# Minibinder edits against the Myosin-3 TH1 domain

The target was the TH1 domain of Myosin-3 from Saccharomyces cerevisiae.

Target sequence: KERRSMSLLGYRAFMGDYLSCNESKTKGSYIRRQVGIKDKVVFSIKGECLHSKFGRSAQRLKKVFILTKKTFYIIGQTREQNAMKYTQDYKIDVGKIKQVSLTNLQDDWMGVILVNSTQPDPLINTPFKTELMTRLKKLNEKIMIKVGPTIEYHKQPNKLHTVRSKISDSAPKYGDIYKSSTIYVRRGHPA

Starting binder sequence: SDDDDNIELVKIPIELAGEVTRHTLIFRRIPDASEEENEIRLGHLLDLILEWTRNKRLEEERRQ

The predicted pose of the binder on its target:
Amino acid sequence: KERRSMSLLGYRAFMGDYLSCNESKTKGSYIRRQVGIKDKVVFSIKGECLHSKFGRSAQRLKKVFILTKKTFYIIGQTREQNAMKYTQDYKIDVGKIKQVSLTNLQDDWMGVILVNSTQPDPLINTPFKTELMTRLKKLNEKIMIKVGPTIEYHKQPNKLHTVRSKISDSAPKYGDIYKSSTIYVRRGHPA
Amino acid sequence: SDDDDNIELVKIPIELAGEVTRHTLIFRRIPDASEEENEIRLGHLLDLILEWTRNKRLEEERRQ
């Protein structure tokens, strides 16, 4: 059975620092130190980000998300020689997040819409999107929450793009994305 | 009423597609409760709204 009910918090716990970034000698603390994050971590998790560069097919890239009181980090990873190297792909001032966009189906996708950024808007995938959204809203009360059949985001700084959501009985239960255009989500059951 | 004096109403604007108009959630914040308790309560409210939107979307899909 999948463990997603905890990520939607139908009962209570926002665990926050799931990667134990604030403890010593953990994988999370290693990542935090390597990318230079010194502030206390209020939320951390592994997930994915949709990446598009130079017009080829979008790719789902594994990322680490780290949130402090002021900053939302999206951390990339690459294998270099003998070790995994972590880099800050995004360092987002929470005060510069304009909107969080979600579909109205049971998927794990969330758009993080930025105010006048030179970077694309991140489209991220995490089973803990409700906790992340709640923590972001607490840190910046001006964030607009949008829930609907589509997610609009800047795929490139000057290129607005719309992702649609559709029900498909053959799709993964919590959604998969096809060519950055459509999130296909299996018909869900009431919670 | 004494209970009303202990509750702070916080307006949270939210846009729910499928209806043309924007909506405002009314979050009943308890000032005497810890920030963690109020954060969890907000999370529960948002979870309920997300569940409602999913159910509405599924109902609309059945009619098509």
């Amino acid at each position: 059975k999948e463990r997603r009910s905890m990520s939607l918090l139908g009962y209570r716990a926002f665990m926050g620092d799931y990667l134990s970034c604030n403890e010593s000698k953990t994988k999370g603390s290693y990542i935090r130190r390597q990318v230079g994050i010194k502030d206390k971590v209020v939320f951390s998790i592994k997930g994915e980000c949709l990446h598009s560069k130079f017009g080829r097919s979008a790719q789902r890239l594994k990322k680490v998300f780290i949130l402090t009181k002021k900053t939302f980090y999206i951390i990339g990873q690459t294998r270099e020689q003998n070790a995994m190297k972590y880099t800050q792909d995004y360092k987002i001032d929470v005060g510069k997040i304009k909107q969080v966009s979600l579909t109205n189906l049971q998927d794990d996708w969330m758009g993080v819409i930025l105010v006048n950024s030179t970077q694309p808007d991140p489209l991220i995938n995490t089973p803990f999107k409700t906790e992340l959204m709640t923590r972001l809203k607490k840190l910046n009360e001006k964030i607009m929450i949008k829930v609907g059949p589509t997610i609009e985001y800047h795929k490139q700084p000057n290129k607005l793009h719309t992702v649609r959501s559709k029900i498909s009985d053959s799709a993964p239960k919590y959604g998969d994305i096809y060519k950055s255009s459509t999130i296909y989500v299996r018909r869900g059951h009431p919670a | 009423s004494d209970d009303d004096d202990n509750i702070e109403l916080v307006k949270i604007p939210i846009e729910l597609a499928g209806e043309v108009t924007r909506h405002t959630l009314i979050f009943r914040r308890i000032p005497d409760a810890s920030e963690e308790e109020n954060e969890i309560r907000l999370g529960h409210l948002l979870d309920l709204i997300l569940e409602w939107t999913r159910n509405k979307r599924l109902e609309e899909e059945r009619r098509q």

All structures and binding outcomes here were computed predictions rather than measurements.

## The target-facing side of helix 2

The D47R+R54Y candidate, with both edits on binder helix 2, showed unchanged predicted binding. Binder D47 had packed against target T130 and hydrogen-bonded to it. R47 instead formed a salt bridge with target E2 and hydrogen bonds to the backbone of target R3 and R4, while binder Y54 added one to the backbone of target G188. These contacts brought no net benefit, and the starting design remained the reference, the best design so far.

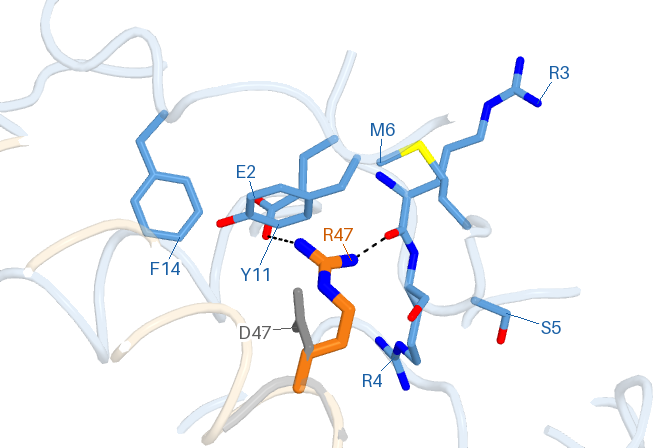
Binder D47R near target E2, R3, R4 and Y11, with the old side chain gray, the new one orange and target residues blue. Dashes in these pictures mark polar contacts in a single prediction; only those that persist from model to model count as bonds in the text.

As for R54Y alone, the binder was predicted to bind about as well as before. The tyrosine lay against target L105 and Q106, as the arginine had, and again reached the backbone of target G188. Either long side chain apparently covered this patch adequately. The edit was not kept.

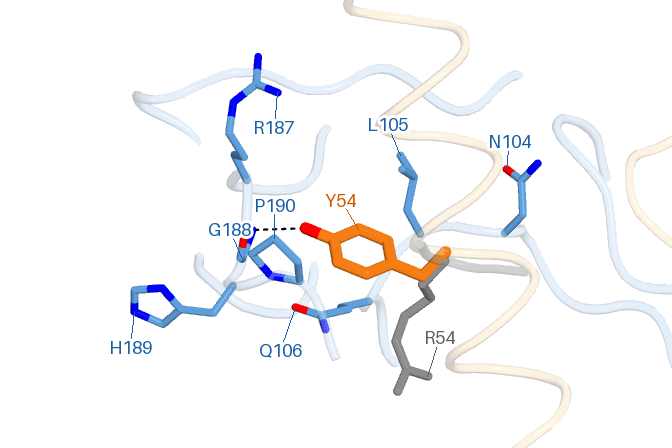
Binder R54Y beside target L105, Q106 and G188.

R57E, a charge reversal late in helix 2, greatly weakened predicted binding. Binder R57 had rested on target N104 and L105 and hydrogen-bonded to target N104 and S165. A shorter, acidic side chain may have suited that surface poorly, but the candidate could not be placed reliably on the target, so its contacts were unknown. The reference kept arginine.

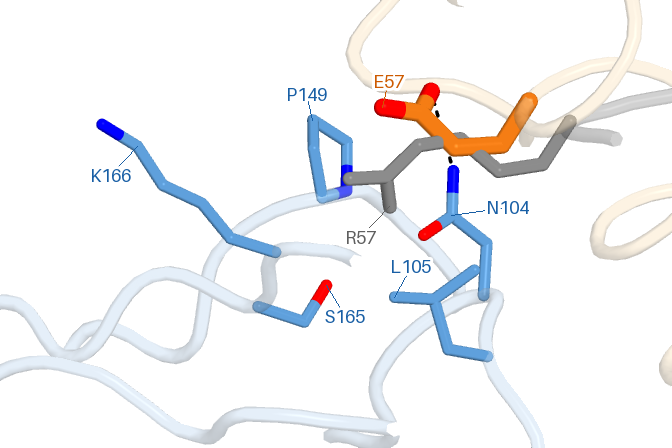
Binder R57E with target N104, L105 and S165.

G43F in helix 2, compared with the reference, produced tighter predicted binding. The glycine had only grazed target F14, T130 and T134, whereas the phenylalanine packed against all three, plus target R12 and E131. Binder I40 also met target F14, although binder D47 lost its hold on target T130. In this design, filling the space above the glycine with a nonpolar ring probably helped. The candidate became the reference.

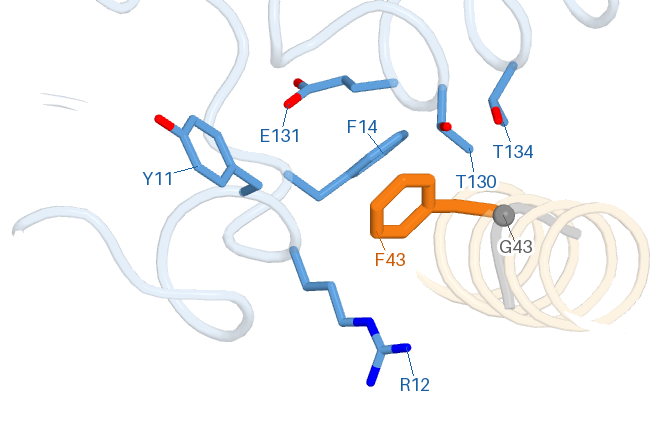
Binder G43F among target R12, F14, T130, E131 and T134.

## The binder's strands

The K11N candidate, edited in strand 1, showed poorer predicted binding. The lysine had made no lasting target contact, and the asparagine only brushed target M144 and I145. However, the binder shifted: its E15 lost a backbone hydrogen bond to target I145 and contact with target K146, and its I14 left target I145. Disturbed pairing between the binder and target strands was a plausible cause. The edit was dropped.

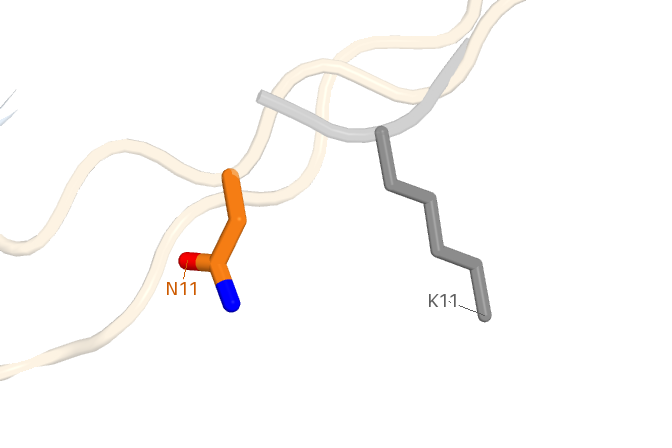
Binder K11N, with the old binder laid onto the new pose.

With I12A+R22L, in strands 1 and 2, the binder ended up with worse predicted binding. Binder position 12 stayed at the fringe of target K137, while L22 gave up the arginine's packing against target M144. Binder E15 and V20 picked up that methionine, but binder L50 lost target L102. Both edits shortened a side chain and may have loosened the packing, though neither could be blamed separately. The reference stood.

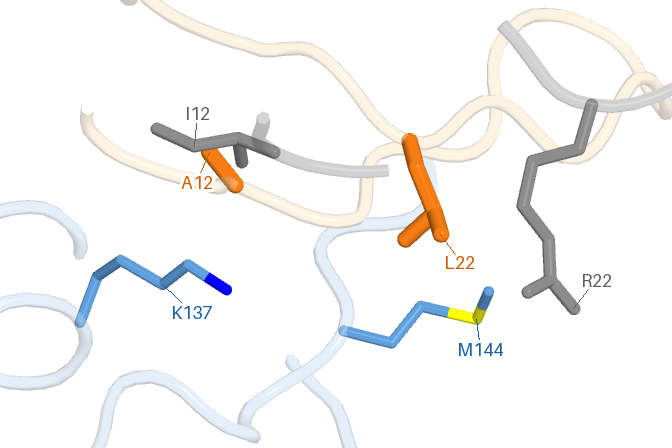
Binder I12A+R22L near target K137 and M144.

## The middle of helix 2

Trimming the helix with T53A probably weakened predicted binding. The threonine had sat against target V147, whereas the alanine scarcely reached it or target N104. The branched side chain may have supplied a small, useful nonpolar contact with the target strand. Threonine was retained.

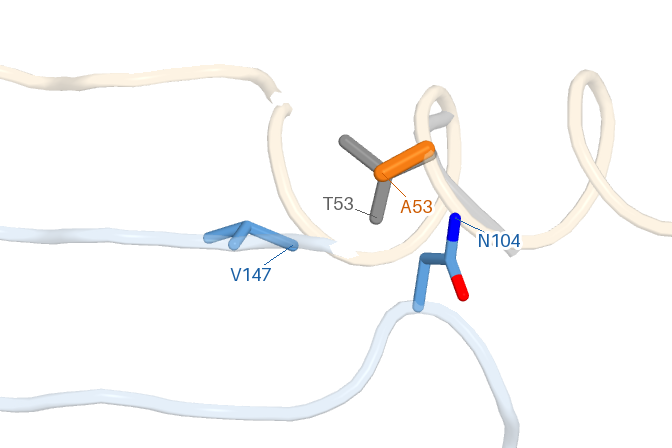
Binder T53A beside target N104 and V147.

D47R, now tried alone on the reference carrying G43F, probably produced looser predicted binding. Here binder D47 had formed a salt bridge with target R12. The arginine replaced it with a hydrogen bond to the backbone of target Y11, and binder F43 also lost target R12. The starting design had lacked that salt bridge, which could explain why the earlier candidate containing D47R paid no penalty. The edit was set aside.

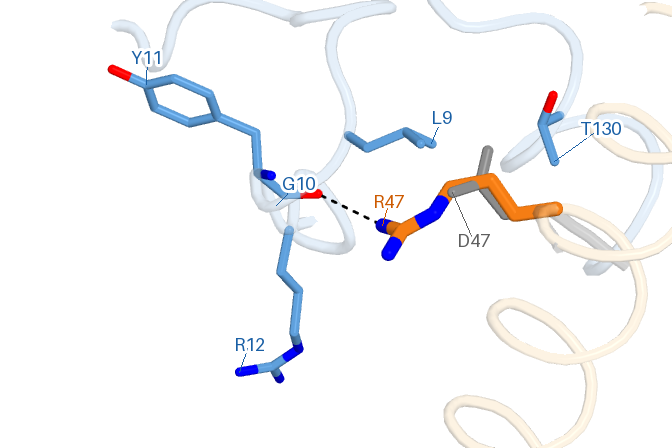
Binder D47R with target Y11, R12 and T130.

## Strand 1 and the far end of helix 2

The P13I+R54Y candidate showed far better predicted binding. In strand 1, binder P13 had packed against target M144. I13 lay against both M144 and K146 of the target and made backbone hydrogen bonds with target I145 and V147. The pairing rearranged, with binder K11 now bonded to the backbone of target I145 and binder E15 released from it. On helix 2, Y54 kept target L105 and Q106 and added target L8 and G188.

Proline lacks a backbone NH, while isoleucine has one and favors strands, so better strand pairing was a likely explanation. R54Y alone had been neutral earlier, which pointed toward P13I without excluding a joint effect. Both edits entered the reference.

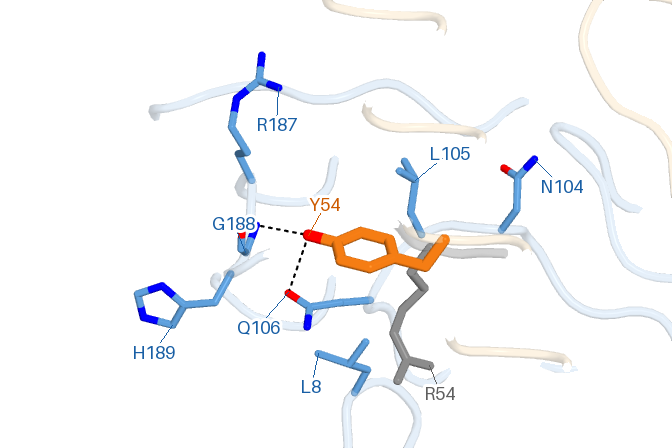
Binder R54Y, from the P13I+R54Y candidate, near target L8, L105, Q106 and G188.

As for K11P in strand 1, the binder was expected to bind about as well as before. The proline still touched target M144 but lost the lysine's backbone hydrogen bond to target I145. New salt bridges from binder D47 and E51 to target R3 may have compensated. The reference kept lysine.

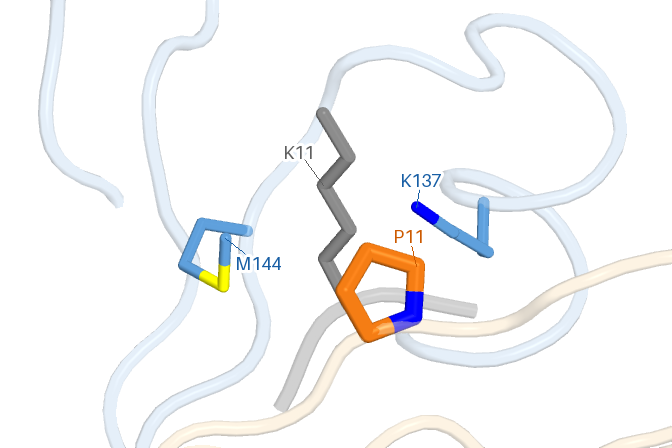
Binder K11P beside target K137 and M144.

E8M, early in strand 1, strengthened predicted binding. The glutamate had formed a salt bridge with target K138, and the methionine settled against target K137 and E141 instead. Binder R29, in a loop, exchanged its closeness to the like-charged target K138 for a salt bridge with target E141. The gain plausibly came from methionine lying along the carbon stems of charged side chains, together with this better charge arrangement. E8M was carried forward.

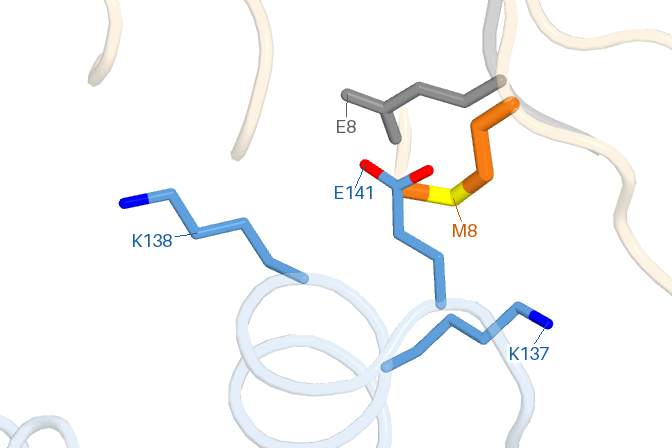
Binder E8M among target K137, K138 and E141.

I7Y+R57L, compared with the reference, produced slightly looser predicted binding. In strand 1, binder position 7 hardly met target E141 with either residue. On helix 2, L57 preserved the packing against target N104 and L105 but lost the hydrogen bonds to target N104 and S165. Retained packing might explain why this candidate suffered much less than R57E, although the two edits were not tested apart. Neither was kept.

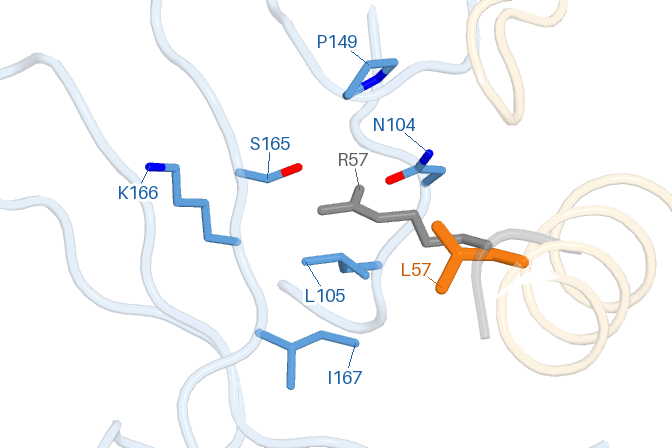
Binder R57L, from the I7Y+R57L candidate, with target N104, L105 and S165.

The I12M candidate showed essentially unchanged predicted binding. From strand 1, methionine leaned on target I145 just as isoleucine had, suggesting that either sizeable nonpolar side chain could serve. Isoleucine stayed in the reference.

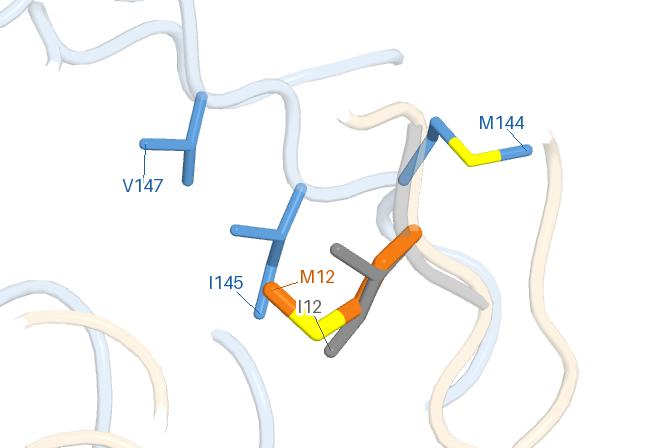
Binder I12M near target M144, I145 and V147.

## Helix 2 at positions 43 and 54

With the reversion F43G, the binder ended up with about the same predicted binding. The ring's packing against target F14, T130, E131 and T134 disappeared, but the glycine backbone hydrogen-bonded to target Y11, and binder I40 gained target Y11 and R12. Those contacts, or the remodelled strand, may have made the once helpful ring dispensable. The reference retained F43.

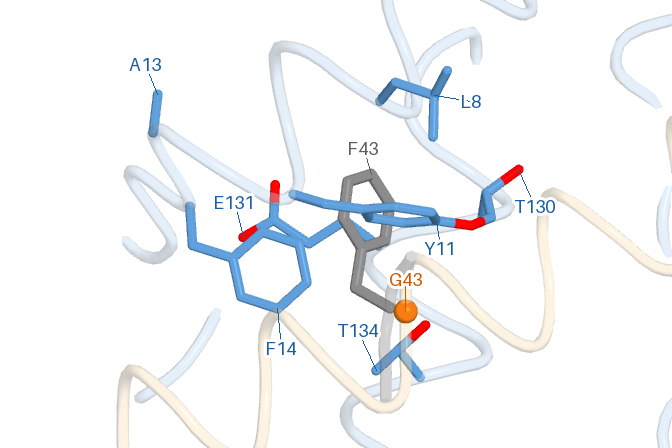
Binder F43G among target Y11, F14, T130, E131 and T134.

Another reversion, Y54R, left predicted binding about as it was. The arginine held on to target L105 and Q106 but not target G188, and binder N55 lost target A191. This agreed with the earlier neutral result for R54Y and supported P13I as the main source of the large gain. The reference kept Y54.

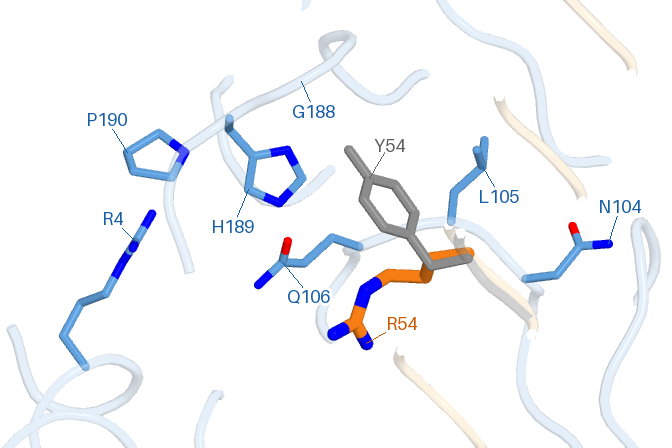
Binder Y54R beside target L105, Q106 and G188.

## The whole interface

The best design carried E8M+P13I+G43F+R54Y. It was predicted to bind far better than the start, with a confidently modelled interface.

Final binder sequence: SDDDDNIMLVKIIIELAGEVTRHTLIFRRIPDASEEENEIRLFHLLDLILEWTYNKRLEEERRQ

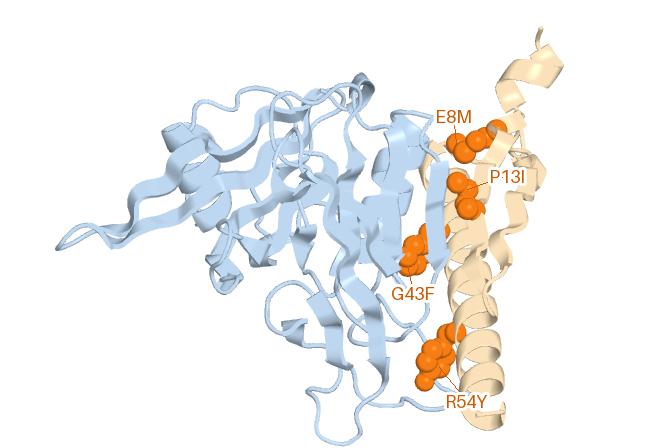
The final complex, with the target pale blue, the binder pale orange and the E8M, P13I, G43F and R54Y side chains as orange spheres.

Above all, the predictions favored a binder strand paired with target residues M144 to V147. That meant a strand-forming residue such as isoleucine rather than proline at binder position 13, a sizeable nonpolar side chain at 12, and methionine rather than glutamate at 8.

On helix 2, they favored arginine at 57, for packing and hydrogen bonds around target N104 and S165, and probably threonine at 53. Binder L42, L46 and L50 supplied nonpolar packing, and binder E35 and E39 paired with target K138 and R135, though none of these was varied. Phenylalanine at binder position 43 helped early but was later dispensable, and position 54 accepted arginine or tyrosine.

The predictions argued most strongly against glutamate at binder position 57. They also disfavored K11N, the I12A+R22L pair and, less certainly, D47R where the aspartate paired with target R12.